# Mutating a nanobody against a Peribacillus deserti histidine kinase

The target was a histidine kinase from Peribacillus deserti, possibly a single domain of it: MNNKLFIIISIFLVLTGGCTDKTVIHKRDTDYSSVEPHTLSGKEKNLLQLTTIEPSELLVYNVHLIKEHKVNVKVDYYKNKELKQTFINMTSSLKKGDSLISAGFDNLPGDPQNKRIWFAAMGGAKGSTVESMDINKGTASSIISINDKKELLHDKYTVIGVYIQNSFETDLHTVTLENEHSLDTILKENENVYMISFRIKGS

The starting binder was a 117-residue nanobody: DVQLVESGGGVVQPGGSLRLSCVASGYTSGIILVGWYRQAPGKEREKVAHITNRGGTAYADSAKGRFTISRDESKNTVYLQMNSLRPEDTAAYYCRAIDQFKADPYWGQGTLVTVSS

Co-folded model of the target and the binder:
């Protein structure tokens, strides 16, 4: 009758046997910081429709941090593969866990130069920069986003979105945003490329 | 894999109207731009209009003010409404789609438009 404590200990070891489980351990969301696209819910879309501001292009991402970090978002403009200007270069702090960030632009019709405003928002901070639109940049455009979760490495930019703008006659050339080769292809094959990138800054 | 099927071509008098349809089937979620192209006999194929997955549209100078491209996402269909048709609009009209995951675009088989008295 004195095996009751031993049986309870054995039962606890079996119940906690998940720690000694022979299952292959895969990298989980809580093990690394990441960024992934956030698809707006119907409720979120309805809320945006109730505002007086609907951006021309809006990308939203969920950023998961394993600890609090300073983070940076930037928007770099390339013309014919050459970096011409950085429109956004914004640093903010994000807490451990999940946070939404956004980037995009809005066209300002009725302005004599048809200006475009690039923006980003994260951690309660907002940044924006006016770009004077040149009517010769073209009307063929597309926005490309990452299509899955990407691991965030410290002090390394991850390109999370790309806006391409070509003349009417020039095809839009896109590939999945996977690696530096994909980015080089986009830069080589398109006239105007805006890269939206995100970095965890060294603490 | 995506297939594009055009329809709505035909014979019409000058000043008339036609609406072309391009129905996409298969895995269409990667399509980022759909365009209409045309090729008249003895001429090179030319772009007429496009619509992006964000709803942005653009037109060739020859089409502006007369043609309208639009999309019905629920039917996976892109339309080209052609008004005030002229004899020089006579051509085979082709639908073309760009997929963000594929190097080569998709083409339809074409639909014939004839504008004559």
């Amino acid at each position: 009758m004195n095996n009751k404590l031993f049986i309870i200990i054995s039962i606890f070891l079996v119940l906690t046997g998940g720690c000694t489980d022979k299952t292959v351990i895969h990298k989980r969301d809580t093990d690394y910081s990441s960024v992934e696209p956030h698809t707006l819910s119907g409720k979120e879309k309805n809320l945006l429709q109730l505002t007086t501001i609907e951006p021309s292009e809006l990308l939203v991402y969920n950023v998961h941090l394993i600890k609090e970090h300073k983070v940076n978002v930037k928007v770099d403009y390339y013309k014919n593969k050459e970096l011409k200007q950085t429109f956004i270069n914004m640093t903010s702090s994000l807490k451990k866990g999940d946070s939404l960030i956004s980037a995009g632009f809005d066209n300002l019709p009725g302005d004599p130069q048809n200006k475009r405003i690039w923006f980003a928002a994260m951690g309660g901070a907002k940044g924006s920069t006016v770009e004077s639109m040149d009517i010769n940049k073209g009307t063929a455009s597309s926005i490309i986003s990452i299509n899955d979760k990407k691991e965030l490495l410290h002090d390394k930019y991850t390109v999370i979105g790309v806006y391409i703008q070509n003349s009417f006659e020039t095809d839009l050339h896109t590939v999945t945003l996977e690696n530096e080769h994909s980015l080089d292809t986009i830069l080589k094959e398109n006239e105007n490329v805006y890269m939206i990138s995100f970095r965890i800054k060294g603490s | 894999d995506v297939q594009l099927v055009e329809s709505g071509g035909g014979v019409v008098q000058p000043g008339g109207s036609l609406r072309l349809s391009c129905v996409a089937s298969g895995y269409t979620s990667g399509i980022i731009l759909v365009g209409w192209y045309r090729q008249a006999p003895g001429k090179e194929r030319e772009k007429v209009a496009h619509i992006t997955n964000r709803g942005g549209t653009a037109y060739a100078d020859s089409a502006k003010g007369r043609f309208t491209i639009s999309r019905d996402e629920s039917k996976n269909t892109v339309y080209l409404q052609m008004n005030s048709l002229r004899p020089e609009d006579t051509a085979a009209y082709y639908c073309r789609a760009i997929d963000q995951f594929k190097a080569d675009p998709y083409w339809g088989q074409g639909t014939l438009v004839t504008v004559s008295s």

Residues are numbered sequentially along each chain, not by an antibody scheme. The target site comprised Glu57 and Ala140 to Ile144 in strands, plus loop residues Thr139, Phe168, Glu169, Asp171, Leu172 and Thr174 to Thr176. At the start, the nanobody's Arg54 and Arg96 formed salt bridges with target Glu57 and Asp171, while its Lys47, His50, Ala58 and Ala60 gathered around target Phe168.

All structures and outcomes here come from calculation, not from measurement. Each mutant was compared with its parent, the best design up to that point.

## R96L

Arg96, in CDR3, paired with target Asp171. Replacing it with leucine was predicted to weaken binding, and the mutant could not be placed reliably on the target. Leucine offers a carboxylate neither charge nor hydrogen bonds, so the lost salt bridge was the likely cause. Arg96 stayed.

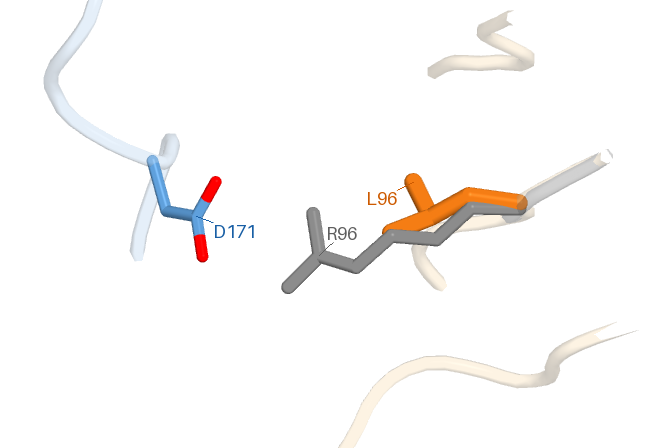
R96L overlaid on the parent's pose near target Asp171, with the old side chain gray, the new one orange and the target's residues blue. Dashes in these pictures mark polar contacts in a single prediction; the discussion ignores those that don't recur across predictions.

## I98T

Ile98, also in CDR3, only grazed target Leu172. With threonine there, predicted binding was much stronger, and this mutant became the parent.

Thr98 rested against Leu172, and its neighbors gained contacts too. Arg96 lay closer against target Asp171, the backbone of Asp99 hydrogen-bonded to target Thr174, and Gln100 bonded to the backbone of target Ile143. Threonine keeps isoleucine's branched shape but is smaller and more polar, which may have let the whole loop settle onto the target.

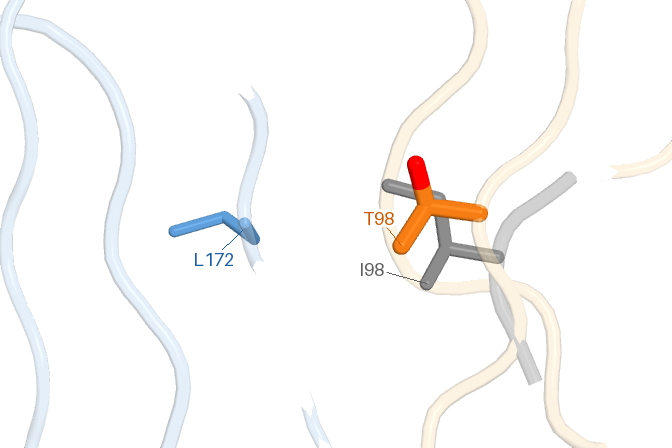
I98T beside target Leu172.

## K102R

Lys102 of CDR3 made marginal contact with target Thr174. Arginine left predicted binding essentially unchanged and was not kept. It remained just as peripheral, although Thr98 picked up a contact with target Asp171. Exchanging one long, positive side chain for another at the rim apparently mattered little.

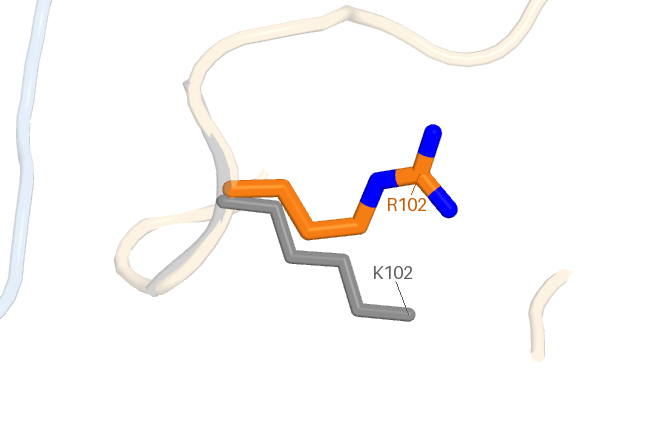
K102R, with no target residue near enough to be drawn.

## I32T

In CDR1, Ile32 lay against target Leu172. The calculation strongly disfavored threonine here and gave no dependable binding geometry, so isoleucine was retained. Shortening the side chain and adding a hydroxyl probably spoiled a hydrophobic contact. The same substitution had helped at position 98, where isoleucine hardly reached the target.

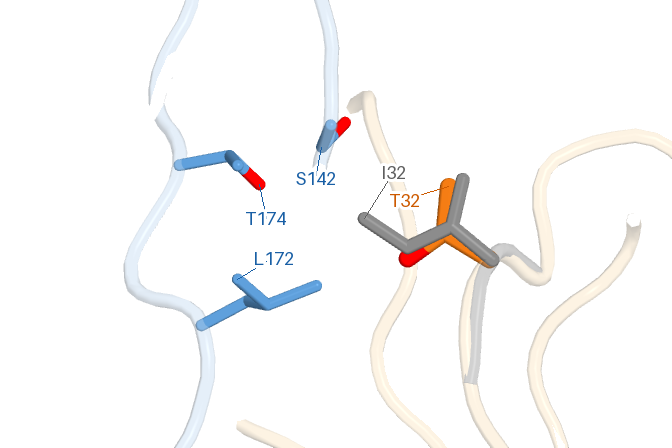
I32T superimposed on the parent's pose, with target Ser142, Leu172 and Thr174.

## R54N

Arg54 of CDR2 formed the salt bridge to target Glu57. Asparagine was predicted to diminish binding, and the parent stood.

Asn54 merely brushed Glu57 and Ser141. The nanobody's Thr52 lost its contact with target Ala140, and Gln100 its bond to Ile143. New contacts from His50 to target Ala140 and from Thr98 to Asp171 did not compensate. A short, neutral amide presumably lacked the reach and charge to hold the glutamate.

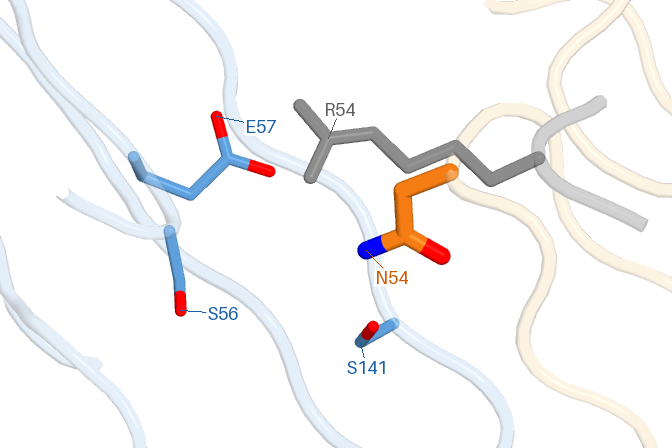
R54N with target Ser56, Glu57 and Ser141.

## Y59T/R96H

Tyr59 of CDR2 lightly touched target Phe168, while Arg96 lay against Asp171 and formed its salt bridge. The double mutation was predicted to destabilize the complex severely and was dropped. No trustworthy pose emerged. Histidine is shorter than arginine and mostly uncharged at neutral pH, so a lost salt bridge would fit the R96L result, but Y59T may also have contributed.

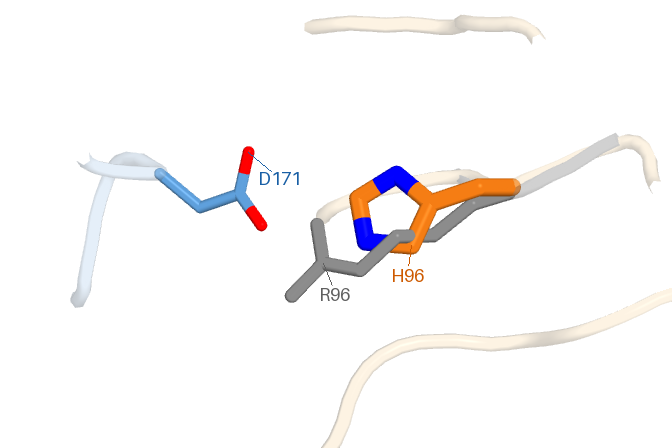
R96H laid over the parent's pose beside target Asp171.

## D99Q

Asp99 in CDR3 hydrogen-bonded to target Thr174 through its backbone. Glutamine was favored by the calculation and joined I98T in the parent.

Gln99 itself held no consistent contact, but the loop's contacts shifted around it. Phe101 gained target Ile144, Thr98 traded Leu172 for Asp171, and Gln100 leaned against Thr174 while losing a backbone bond to it. Arg96 also lay less closely on Asp171. The benefit seemed indirect, perhaps from reseating CDR3 or removing a negative charge from a loop that faced an aspartate.

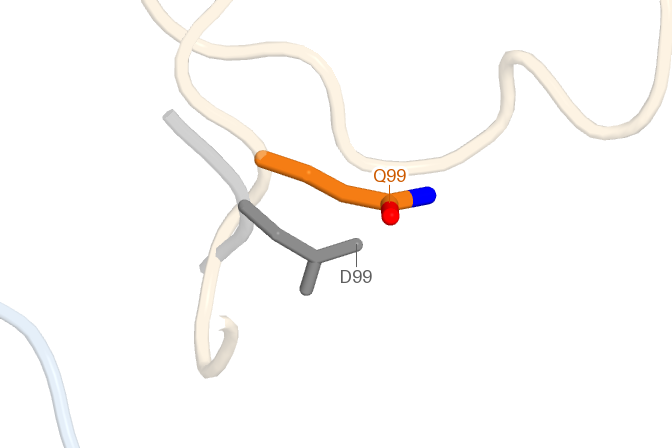
D99Q, with no target residue within drawing range.

## L33T

Leu33 of CDR1 sat against target Leu172, as its neighbor Ile32 did. Predicted binding was far weaker with threonine, and leucine stayed.

Thr33 only skimmed Ala140 and Leu172. Elsewhere, His50 lost contact with target Phe168, and Thr98 lost both its hydrogen bond and its packing with Asp171. Leucine's hydrophobic bulk probably helped seat all three CDRs.

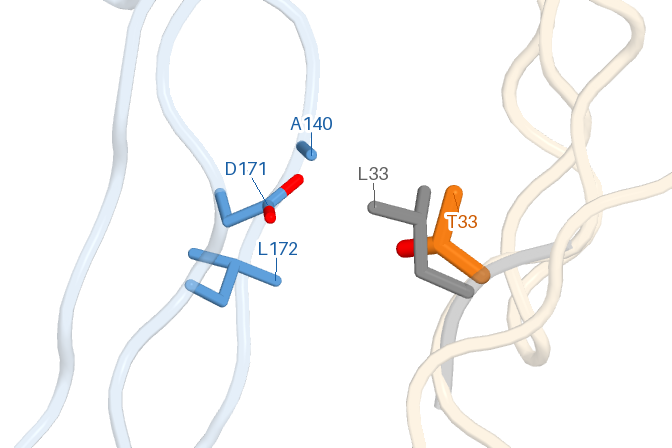
L33T among target Ala140, Asp171 and Leu172.

## L33R

The same leucine, in contact with target Leu172, was next changed to arginine. This mutation was predicted to weaken binding greatly, left the pose uncertain and was discarded. Although target Asp171 was nearby, a long, charged side chain probably fitted poorly against Leu172. With L33T, this suggested a need for a medium-sized nonpolar residue.

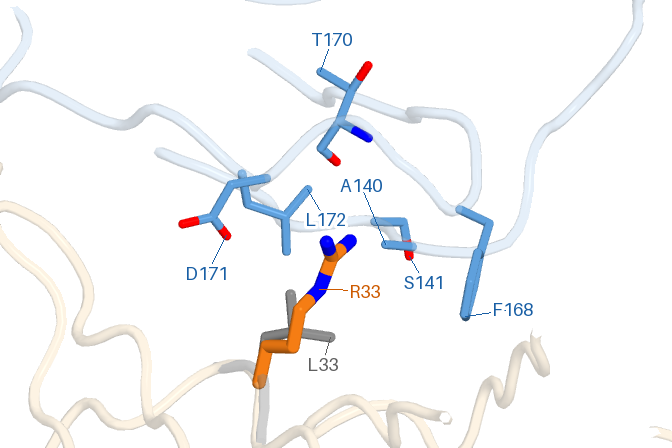
L33R overlaid on the parent's pose, with target Ala140, Ser141, Phe168, Thr170, Asp171 and Leu172.

## F101M

Phe101 of CDR3 covered target Ile144, Thr174, Val175 and Thr176, and its backbone hydrogen-bonded to Thr174. The calculation showed no clear preference between it and methionine, so the parent was unchanged. Met101 kept all these contacts except Thr176. A flexible hydrophobic chain could apparently stand in for the aromatic ring.

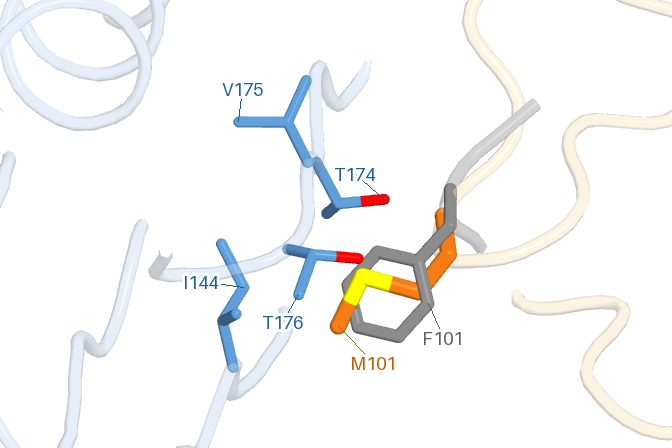
F101M against target Ile144, Thr174, Val175 and Thr176.

## G56V/A58G

In CDR2, Gly56 had no lasting contact with the target, whereas Ala58 nestled against Thr139 and Phe168. Together, the mutations were predicted to boost binding, and both were carried forward.

Val56 now rested on target Thr139, Gly58 only grazed Thr139 and Phe168, and His50 gained a hydrogen bond to Thr139. Valine may have supplied new contact surface while glycine allowed a closer approach. Neither was tested alone, so the gain belonged to the pair.

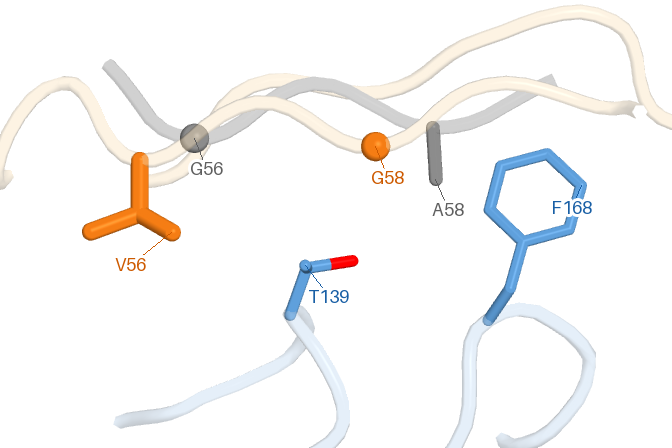
G56V/A58G beside target Thr139 and Phe168.

## H50V/Q99L

His50 of CDR2 hydrogen-bonded to both the side chain and backbone of target Thr139, and lay against Thr139, Ala140 and Phe168. Gln99 made only a glancing contact with Thr174. The calculation heavily disfavored this pair of mutations, which yielded no reliable pose and was not adopted. Valine's side chain cannot make histidine's hydrogen bonds, making H50V the likelier cause, though an effect of Q99L could not be excluded.

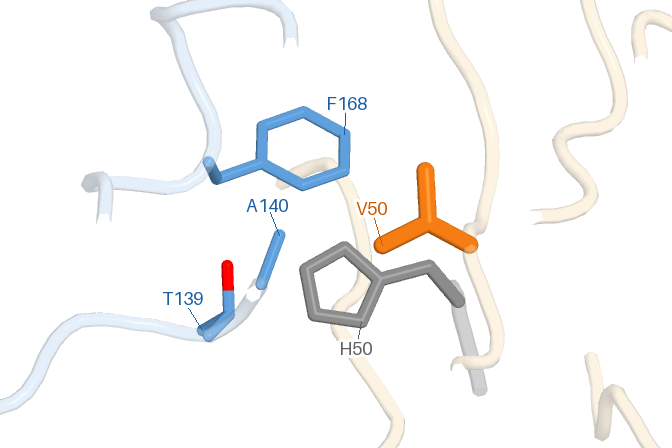
H50V with target Thr139, Ala140 and Phe168.

## G58W

Gly58 just reached target Thr139 and Phe168. Tryptophan was predicted to destabilize the complex greatly, and glycine was kept. With no credible pose, the cause could only be inferred: a space that had accommodated alanine and glycine probably had no room for an indole ring.

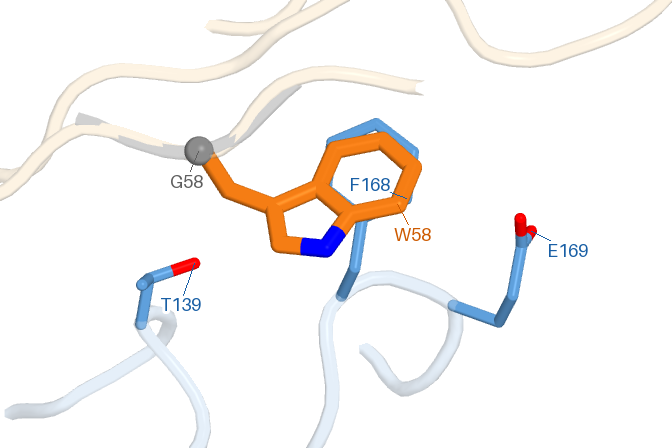
G58W superimposed on the parent's pose near target Thr139, Phe168 and Glu169.

## I32K

Ile32, still resting on target Leu172, was replaced with lysine. Predicted binding fell sharply, the binding geometry became uncertain, and the mutant was set aside. Lysine has a hydrocarbon stretch, but its charged tip would probably be costly to bury beside a leucine.

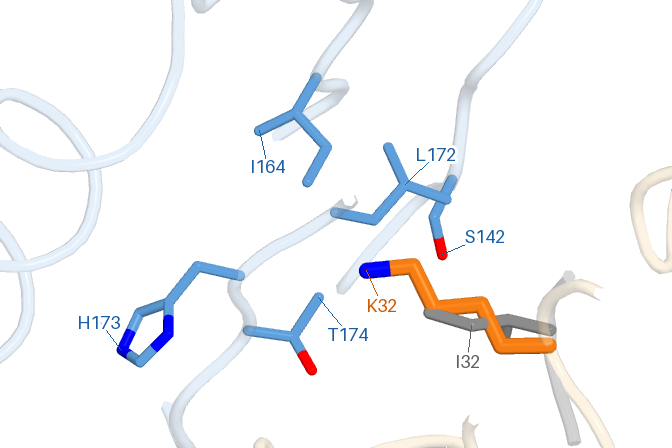
I32K laid over the parent's pose, with target Ser142, Ile164, Leu172, His173 and Thr174.

## T52H/T98R

Thr52 of CDR2 skimmed target Thr139, Ala140 and Ser141. Thr98 lay against Asp171 and hydrogen-bonded to it. The combination was predicted to diminish binding drastically, so both threonines remained. The mutant had no well-defined pose. Arginine might seem a natural partner for Asp171, but Arg96 already filled that role. Either enlarged side chain could have crowded the interface, and their effects were not separated.

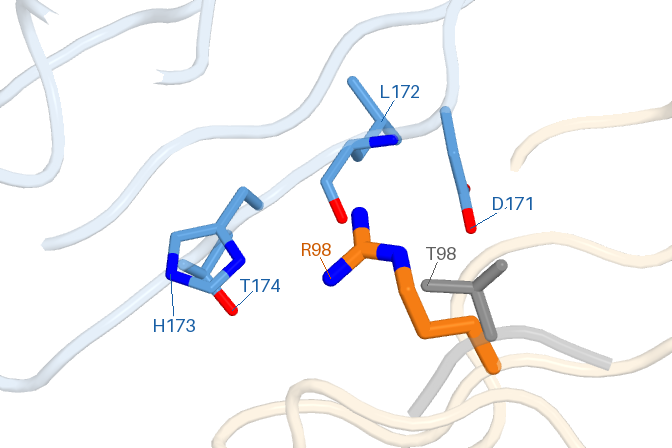
T98R overlaid on the parent's pose, with target Asp171, Leu172, His173 and Thr174.

## I32S

Serine was then tried in place of Ile32, the partner of target Leu172. It was strongly disfavored by the calculation, gave no dependable pose and was not kept. Smaller even than threonine and likewise polar, serine presumably left Leu172 poorly covered.

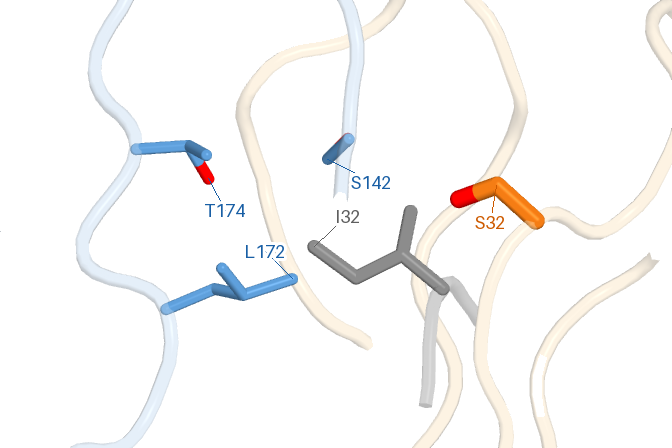
I32S near target Ser142, Leu172 and Thr174.

## G58I/F101E

Gly58 lightly contacted target Thr139 and Phe168, while Phe101 spanned Ile144 and Thr174 to Thr176, with a backbone bond to Thr174. Predicted binding was much weaker for the double mutant, and the parent stood.

The mutant could not be positioned with confidence. Isoleucine may have crowded position 58, as tryptophan seemed to, and glutamate would have put a charge on a largely nonpolar patch. Either or both could have been responsible.

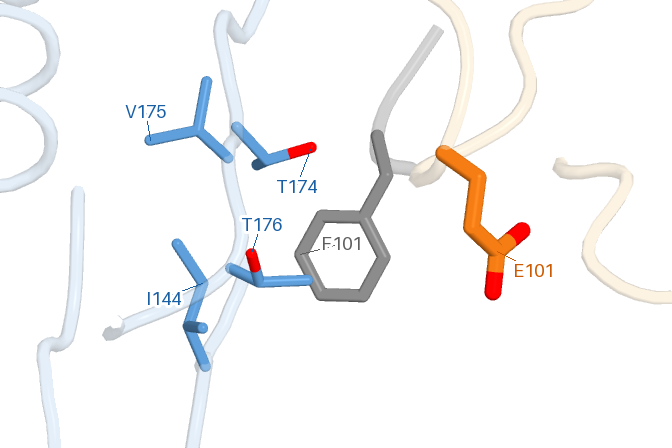
F101E superimposed on the parent's pose, with target Ile144, Thr174, Val175 and Thr176.

## I32Y

Ile32, against target Leu172, was exchanged for tyrosine. This was predicted to weaken binding severely, with no reliable pose, and isoleucine stayed. The large, hydroxyl-bearing ring probably did not fit. Since small polar, charged and aromatic replacements all fared badly, the position appeared to need both isoleucine's size and its nonpolar character.

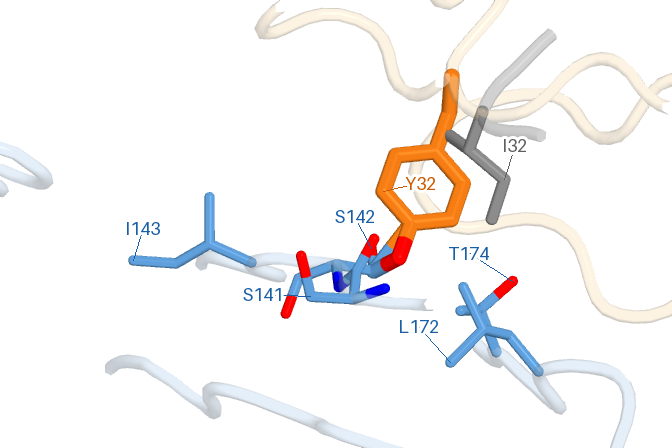
I32Y among target Ser141, Ser142, Ile143, Leu172 and Thr174.

## The resulting design

The best design carried G56V/A58G/I98T/D99Q. Its interface was modelled with confidence, and its predicted binding was much stronger than that of the starting nanobody.

Its sequence was: DVQLVESGGGVVQPGGSLRLSCVASGYTSGIILVGWYRQAPGKEREKVAHITNRGVTGYADSAKGRFTISRDESKNTVYLQMNSLRPEDTAAYYCRATQQFKADPYWGQGTLVTVSS

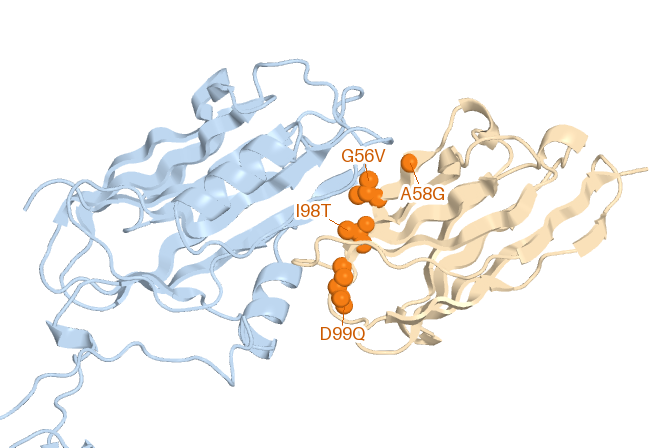
The whole final complex, with the target pale blue, the nanobody pale orange and the side chains that differ from the start as orange spheres.

## What this target wants from a binder

The predictions favor medium-sized aliphatic side chains against target Leu172, supplied by the nanobody's Ile32 and Leu33. They also favor arginines at binder positions 54 and 96, where long, positive side chains reach target Glu57 and Asp171.

In CDR3, the calculation prefers a small, polar threonine at 98, beside target Asp171, and neutral glutamine over aspartate at 99. Gln100 bonds to the backbone of target Ile143. A sizeable hydrophobic residue at 101, phenylalanine or methionine, covers target Ile144, Thr174 and Val175, while peripheral position 102 accepts lysine or arginine.

Around target Thr139 and Phe168, the favored arrangement pairs Val56 with Gly58 and keeps His50 for hydrogen bonding and close contact. Framework residues Lys47 and Ala60 also meet Phe168, though neither was varied.

The predictions argue against polar, charged or oversized residues at 32 and 33, against giving up either salt bridge, and against bulk at 58. Removing His50, enlarging 52 or 98, and placing a charge at 101 also look risky, but that evidence comes only from double mutants.